The target is the DUF2442 domain-containing protein from Aquificales.
Target sequence: MIIIEHDDHFEIGFEEFTPQNEINFSIAPLGEDYRILIFDDKQITVPYQFIKELYKKPLIKLFTYVKLEENGMIVGHPIADIEVDRNAVWKVL
Starting binder, a 94-residue minibinder: GLSALEGASPAEVVEIAGEIFAEIISGLERRAAEEAESEEERERARRLIEIVRFHESNFLRFLRRNAAKGVSAERLRRISRTRLSAMMEMARNN
Everything said here about structure and binding, outcomes included, was computed by a structure prediction model; no assay has measured any of it.

The first round took the starting design as the incumbent and tested arginine 47 to isoleucine. The variant was predicted to bind the target less tightly than the incumbent, which therefore stayed in place. Arg47 sat on the binder's helix 2, making only glancing contact with the target's Leu93. With isoleucine there, the model could no longer place the binder on the target with confidence. Little direct contact was at stake, so the contacts do not explain the loss; giving up a charged, water-loving side chain at the rim may have contributed.

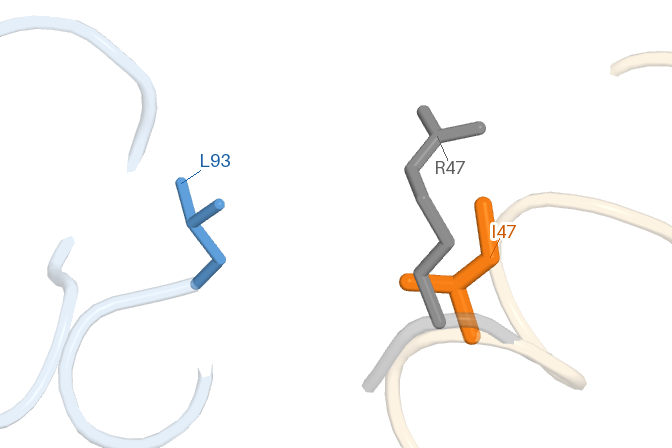
Arginine 47 to isoleucine, with the old side chain in gray, the new one in orange and the target's Leu93 in blue. Only one of the repeated predictions is pictured each time, with dashes for its possible hydrogen bonds; the discussion ignores those that don't recur across predictions.

The second round changed methionine 87 to alanine, again on the starting design. The interface after this mutation was computed to be plausibly less stable, and the change was dropped. Met87, on helix 3, lightly touched the target's Ala28, a strand residue. Alanine left no confidently predicted complex. A likely reason is size: alanine is much smaller than methionine and offers less nonpolar surface to a nonpolar neighbor.

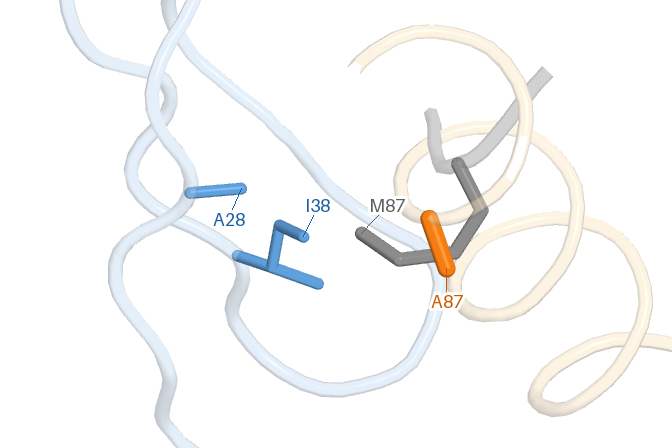
Methionine 87 to alanine, near the target's Ala28 and Ile38.

Next came arginine 75 to serine. Computed against the incumbent, still the starting design, the outcome was negative for binding, and the arginine was kept. Arg75, on helix 3, did several jobs at once: its side chain hydrogen-bonded to the backbone of the target's Thr18, lay against Gln20 and formed a salt bridge with Asp40. The model found no reliable pose for the serine variant. Serine is short and uncharged, so it could not have replaced the salt bridge.

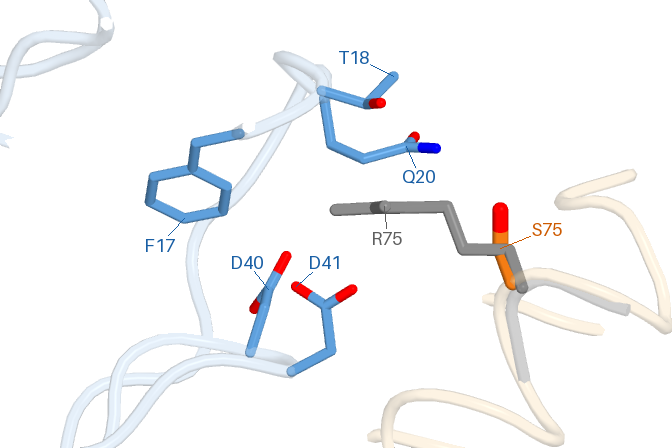
Arginine 75 to serine, laid onto the earlier design's pose, with the target's Thr18, Gln20 and Asp40.

The fourth round tried arginine 83 to tyrosine. The variant was predicted to lose affinity for the target, leaving the starting design as the incumbent. From helix 3, Arg83 hydrogen-bonded to the target's Asn24 and Ser26 and also rested against Ile38. With tyrosine, confidence in the docked arrangement disappeared. Tyrosine can form hydrogen bonds, but it is a bulky, uncharged ring in place of a flexible, positively charged chain, which probably suited these polar neighbors less well.

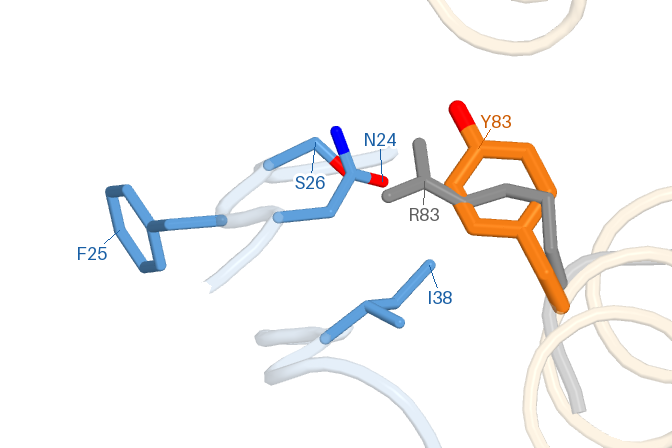
Arginine 83 to tyrosine, laid onto the earlier design's pose, with the target's Asn24, Ser26 and Ile38.

Position 75 came up again with arginine 75 to glutamate. Predicted affinity for the target, with the starting design as reference, decreased, and the mutation was not carried forward. The arginine's bond to the Thr18 backbone, its contact with Gln20 and its salt bridge to Asp40 were all at risk, and no trustworthy pose emerged. Here the charge was reversed: glutamate would face the target's negatively charged Asp40, where repulsion is the likely problem.

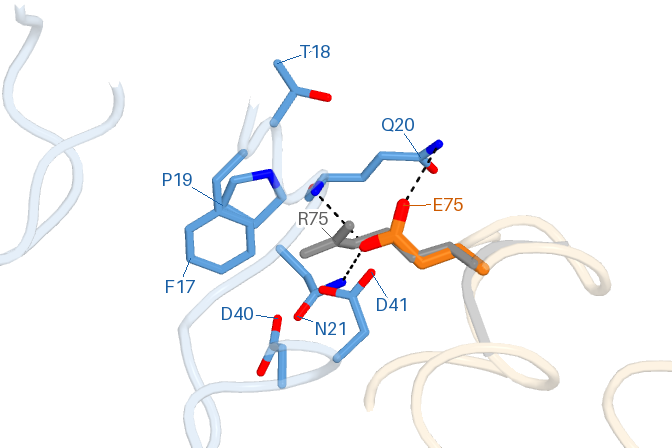
Arginine 75 to glutamate, with the target's Thr18, Gln20, Asp40 and Asp41.

The sixth round replaced histidine 55 with tryptophan. This variant was expected to bind the target less tightly than the incumbent, so His55 remained. On helix 2, His55 sat against the target's Ala28. Tryptophan gave no pose the model would stand behind. The new side chain is considerably larger, and the space beside this small alanine may not have accommodated it.

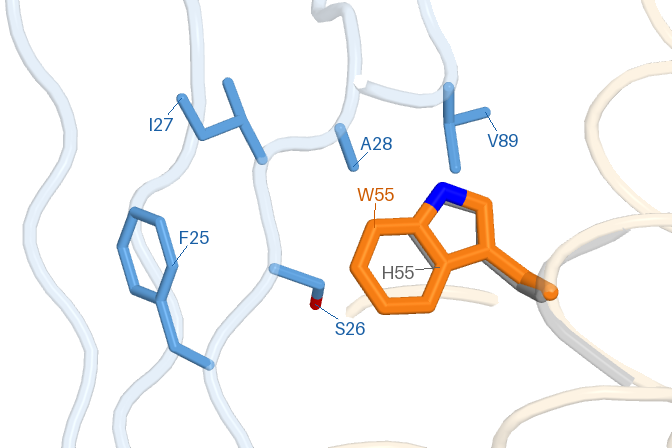
Histidine 55 to tryptophan, laid onto the earlier design's pose, with the target's Ile27, Ala28 and Val89.

Arginine 75 to aspartate followed. The interface with the target was predicted to be plausibly less stable after the change, and the starting design remained the incumbent. The same three arginine contacts, with Thr18, Gln20 and Asp40, were in play, and again the predicted complex lost its confidence. Aspartate is both shorter than arginine and negatively charged, so it probably gave up reach while setting like charge against the target's Asp40.

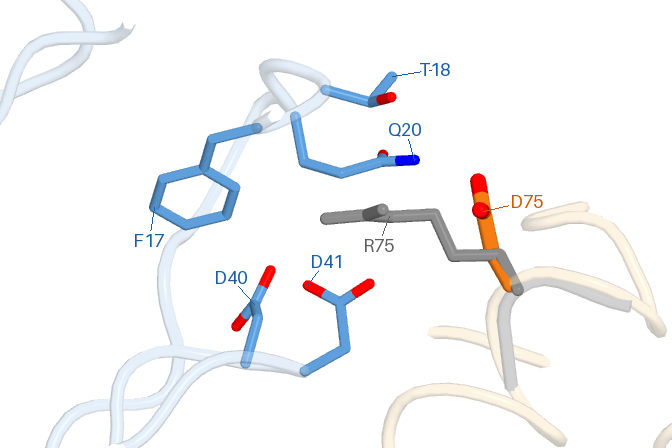
Arginine 75 to aspartate, laid onto the earlier design's pose, with the target's Thr18, Gln20, Asp40 and Asp41.

In round eight, threonine 82 became glutamate. Computed against the incumbent, the outcome was negative for binding, and threonine stayed. Thr82, on helix 3, used its side chain to hydrogen-bond to the backbone of the target's Asp41, and it also touched Asp41 and Gln43. The glutamate variant had no dependable pose. The likely fault is electrostatic, since a negative charge was being introduced beside the target's acidic Asp41.

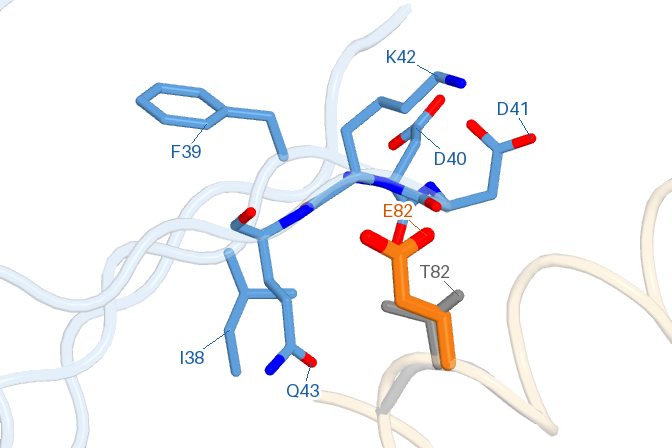
Threonine 82 to glutamate, laid onto the earlier design's pose, with the target's Asp40, Asp41 and Gln43.

Round nine changed phenylalanine 54 to histidine. The variant was predicted to gain affinity for the target, by a clear margin, and it became the new incumbent. Phe54, on helix 2, had rested against the target's Val89, and His54 kept that same contact. The listed contacts therefore do not account for the improvement. Histidine is still aromatic but smaller and more polar, which may suit a position that is only partly buried.

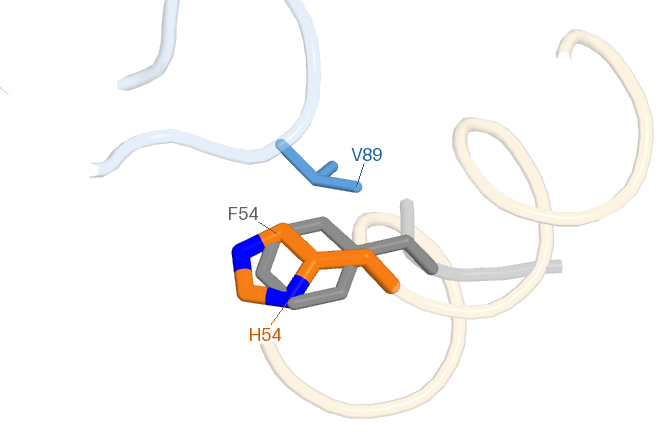
Phenylalanine 54 to histidine, beside the target's Val89.

With His54 in place, the next mutation was arginine 75 to glutamine. Predicted affinity, with the new incumbent as reference, decreased sharply, and Arg75 was retained. It was still touching Thr18 and Gln20 and pairing with Asp40 through a salt bridge; the glutamine variant had no confident placement. Glutamine is polar and can hydrogen-bond, but it carries no charge. Its failure suggests that polarity alone was not enough opposite Asp40.

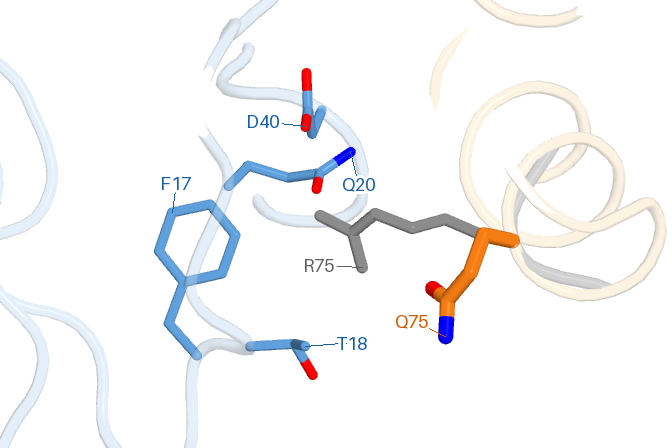
Arginine 75 to glutamine, laid onto the earlier design's pose, with the target's Thr18, Gln20 and Asp40.

Position 47 returned with arginine 47 to lysine. This variant was expected to bind the target about as well as the incumbent, and with no advantage to show it was not adopted. Arg47 now only brushed the target's Val92, and Lys47 had no lasting contact with the target at all. The swap preserved the positive charge, and so little contact was involved that a neutral result is unsurprising.

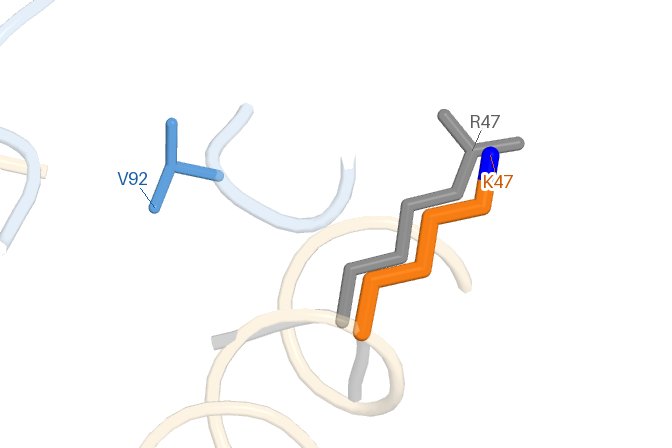
Arginine 47 to lysine, near the target's Val92.

Glutamate 50 to alanine was the twelfth round's mutation. The interface was predicted to be plausibly far less stable, and the incumbent carrying His54 was kept. Glu50, on helix 2, had only a slight contact with the target's Val89, yet with alanine the confident pose was gone. So large a drop from so small a contact is not explained by what Glu50 touched.

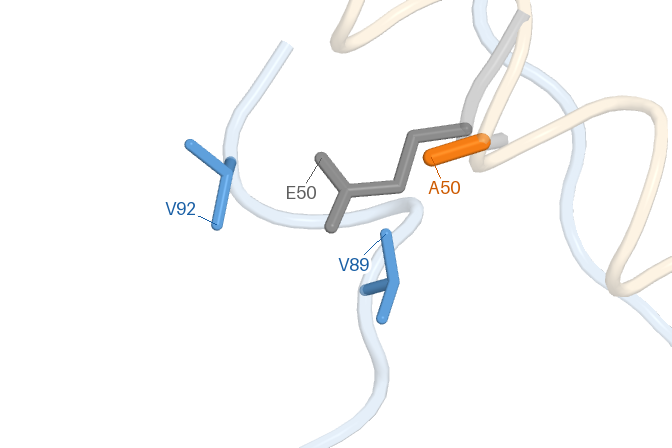
Glutamate 50 to alanine, near the target's Val89 and Val92.

Round thirteen took asparagine 66 to glutamine. Computed against the incumbent, the outcome was positive for binding, and Gln66 joined His54 in a new incumbent. Asn66, on helix 2, had hydrogen-bonded to the target's Glu22; Gln66 kept that bond and added one to Asn21. Glutamine is one carbon longer with the same amide group, and the extra reach probably helped. There was a cost elsewhere, as Ile51 and His54 both lost their contact with Val89.

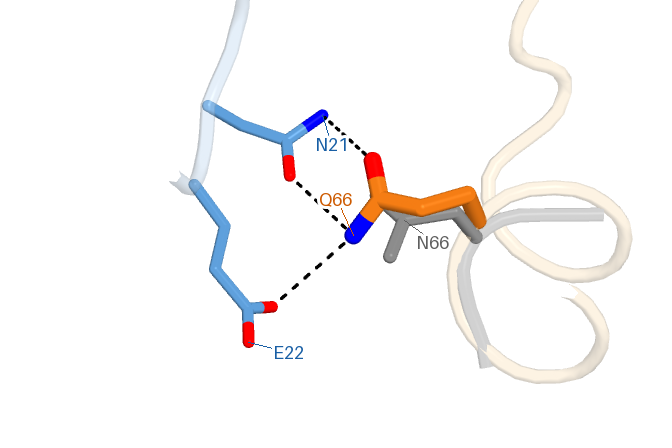
Asparagine 66 to glutamine, with the target's Asn21 and Glu22.

Isoleucine 79 to threonine was tested on that design. The variant was predicted to keep roughly the affinity of the incumbent, and it was not carried forward. Ile79, on helix 3, lay against the target's Asp40, and Thr79 did the same. The two side chains are similar in size, which fits the flat result, although the hydrogen bond from Gln66 to Glu22 was missing in the variant's model.

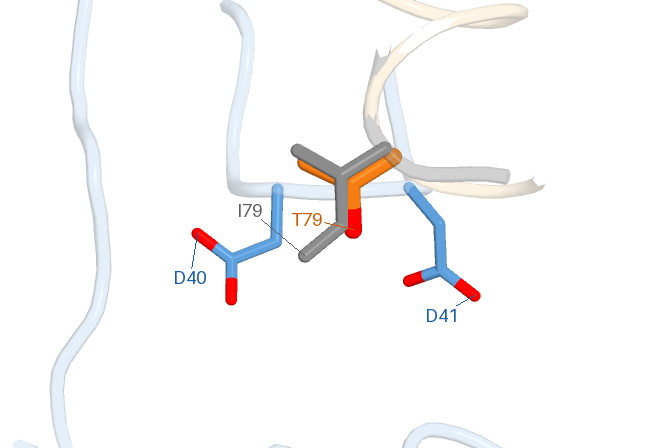
Isoleucine 79 to threonine, with the target's Asp40 and Asp41.

Next was isoleucine 51 to glutamine. Affinity for the target was predicted to decrease sharply relative to the incumbent, so isoleucine stayed. Ile51, on helix 2, nestled against the target's Pro29 and Trp90. Gln51 held on to Trp90 and gained a hydrogen bond to the backbone of Lys91, but lost Pro29. Around it, His55 exchanged its contacts with Ile27 and Ala28 for a hydrogen bond to Trp90. Several new contacts thus came with a worse result, probably because a polar side chain fits poorly in a nonpolar setting.

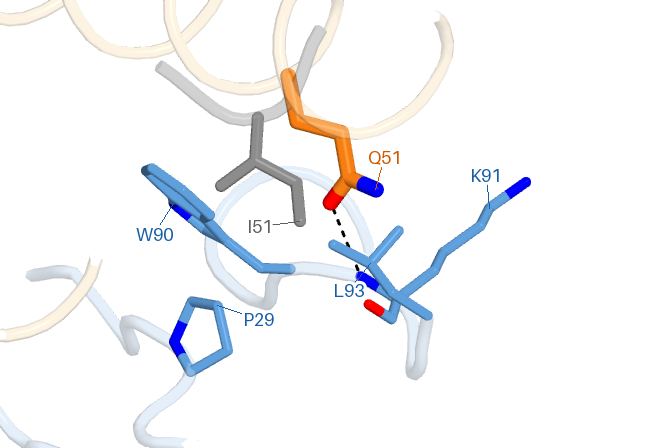
Isoleucine 51 to glutamine, with the target's Pro29, Trp90, Lys91 and Leu93.

Methionine 87 to valine revisited an earlier position. It was expected to bind the target far less tightly than the incumbent, and methionine was kept. Met87 had been lightly touching Ala28 and Ile38; Val87 held no steady contact with the target. His55 also lost its hydrogen bond to the Ile27 backbone, and Arg78 its contact with Asp41. Valine is nonpolar too, so the shorter side chain is the more likely problem, as it was with alanine.

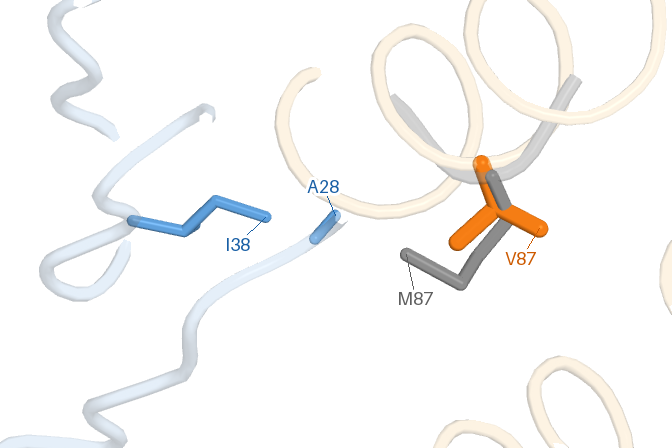
Methionine 87 to valine, with the target's Ala28 and Ile38.

Then arginine 75 was changed to phenylalanine. The interface with the target was predicted to be plausibly much less stable, and the incumbent with His54 and Gln66 stood. Phenylalanine has bulk but no charge and no polar group, so neither the salt bridge to Asp40 nor the bond to the Thr18 backbone could be replaced. The model had no confident pose to offer.

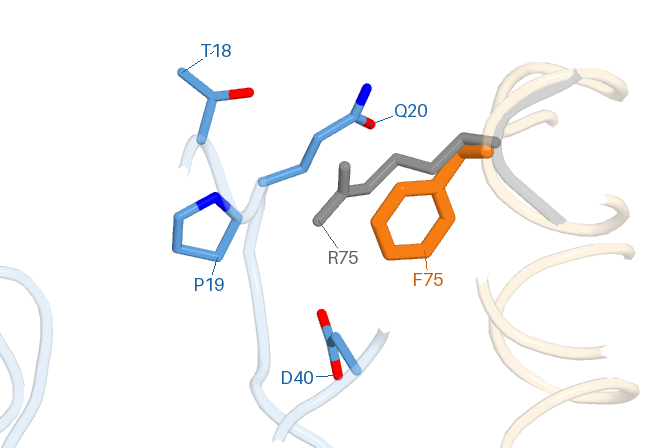
Arginine 75 to phenylalanine, laid onto the earlier design's pose, with the target's Thr18, Gln20 and Asp40.

Arginine 75 to glutamate was then repeated, this time on the improved design. Computed against this incumbent, the outcome was strongly negative for binding, and Arg75 survived once more. The contacts at risk were the same as before, and confidence in the pose vanished again. Having His54 and Gln66 in the binder did not rescue the reversed charge near Asp40.

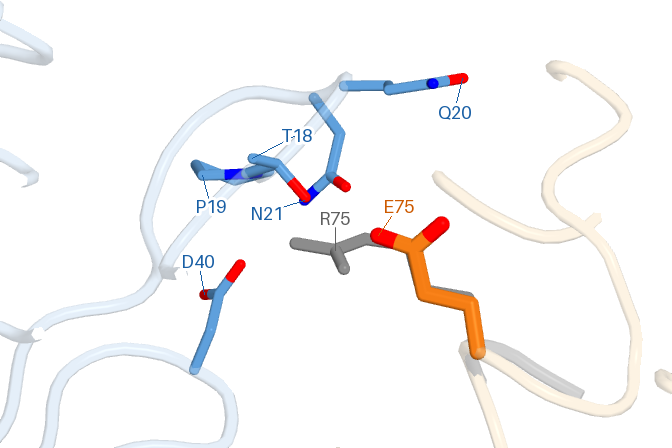
Arginine 75 to glutamate on the improved design, with the target's Thr18, Gln20, Asn21 and Asp40.

Round nineteen put lysine in place of arginine 83. The variant was predicted to gain affinity for the target by a large margin, and it became the incumbent. Arg83 had hydrogen-bonded to Asn24, through both its side chain and its backbone, and to Ser26, while also resting against Ile38. Lys83 kept only the bond to Ser26. Fewer contacts accompanied a much better result, so the contacts do not explain it. What lysine shares with arginine, and tyrosine lacks, is a flexible chain with a positive charge.

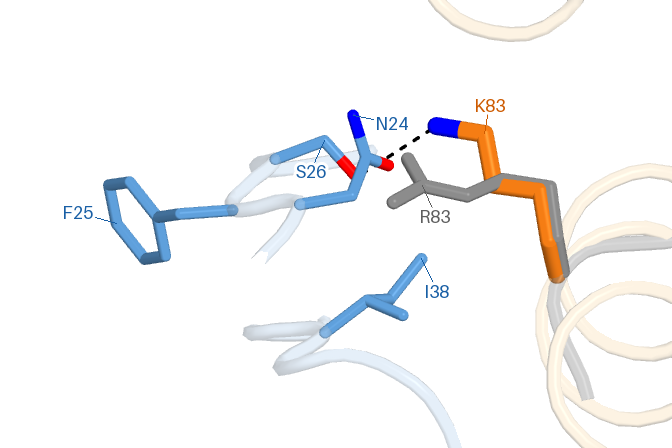
Arginine 83 to lysine, with the target's Asn24, Ser26 and Ile38.

That design was the best of the run, predicted to be far better than the start and to have a confident interface. It carries three mutations: phenylalanine 54 to histidine, asparagine 66 to glutamine and arginine 83 to lysine.
Final binder: GLSALEGASPAEVVEIAGEIFAEIISGLERRAAEEAESEEERERARRLIEIVRHHESNFLRFLRRQAAKGVSAERLRRISRTKLSAMMEMARNN

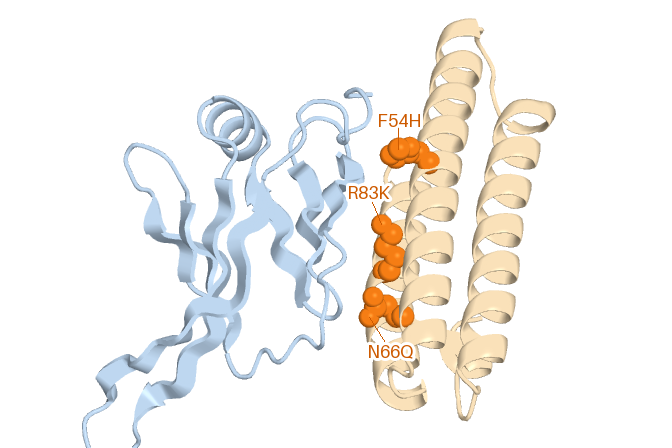
The whole final complex, with the target in pale blue, the binder in pale orange and the side chains that differ from the start as orange spheres.

For this target, the predictions favor a binder whose two helices divide the work. Position 75 is the clearest lesson: it wants arginine, facing Thr18, Gln20 and Asp40, and serine, glutamine, phenylalanine, aspartate and glutamate all fared worse. Position 82 is better with a small polar threonine than with an acid beside Asp41. Position 83 favors lysine over arginine, and arginine over tyrosine, near Ser26. Position 66 favors glutamine, long enough to reach both Asn21 and Glu22.

The nonpolar side of the interface needs isoleucine at 51, against Pro29, Trp90 and Leu93, and a full-length methionine at 87. Histidine is favored at 55 over tryptophan, and at 54 over phenylalanine; in the final model His54 also hydrogen-bonds to Trp90. Position 50 should keep its glutamate, though the reason is unclear. Positions 47 and 79 are more forgiving: lysine and threonine, respectively, were neutral there, but isoleucine at 47 was not. What to avoid, then, is negative charge near Asp40 and Asp41, shortened side chains at 87, and polar replacements at 51. A longer list of contacts is no guarantee of a better prediction either, as lysine 83 and glutamine 51 showed from opposite directions.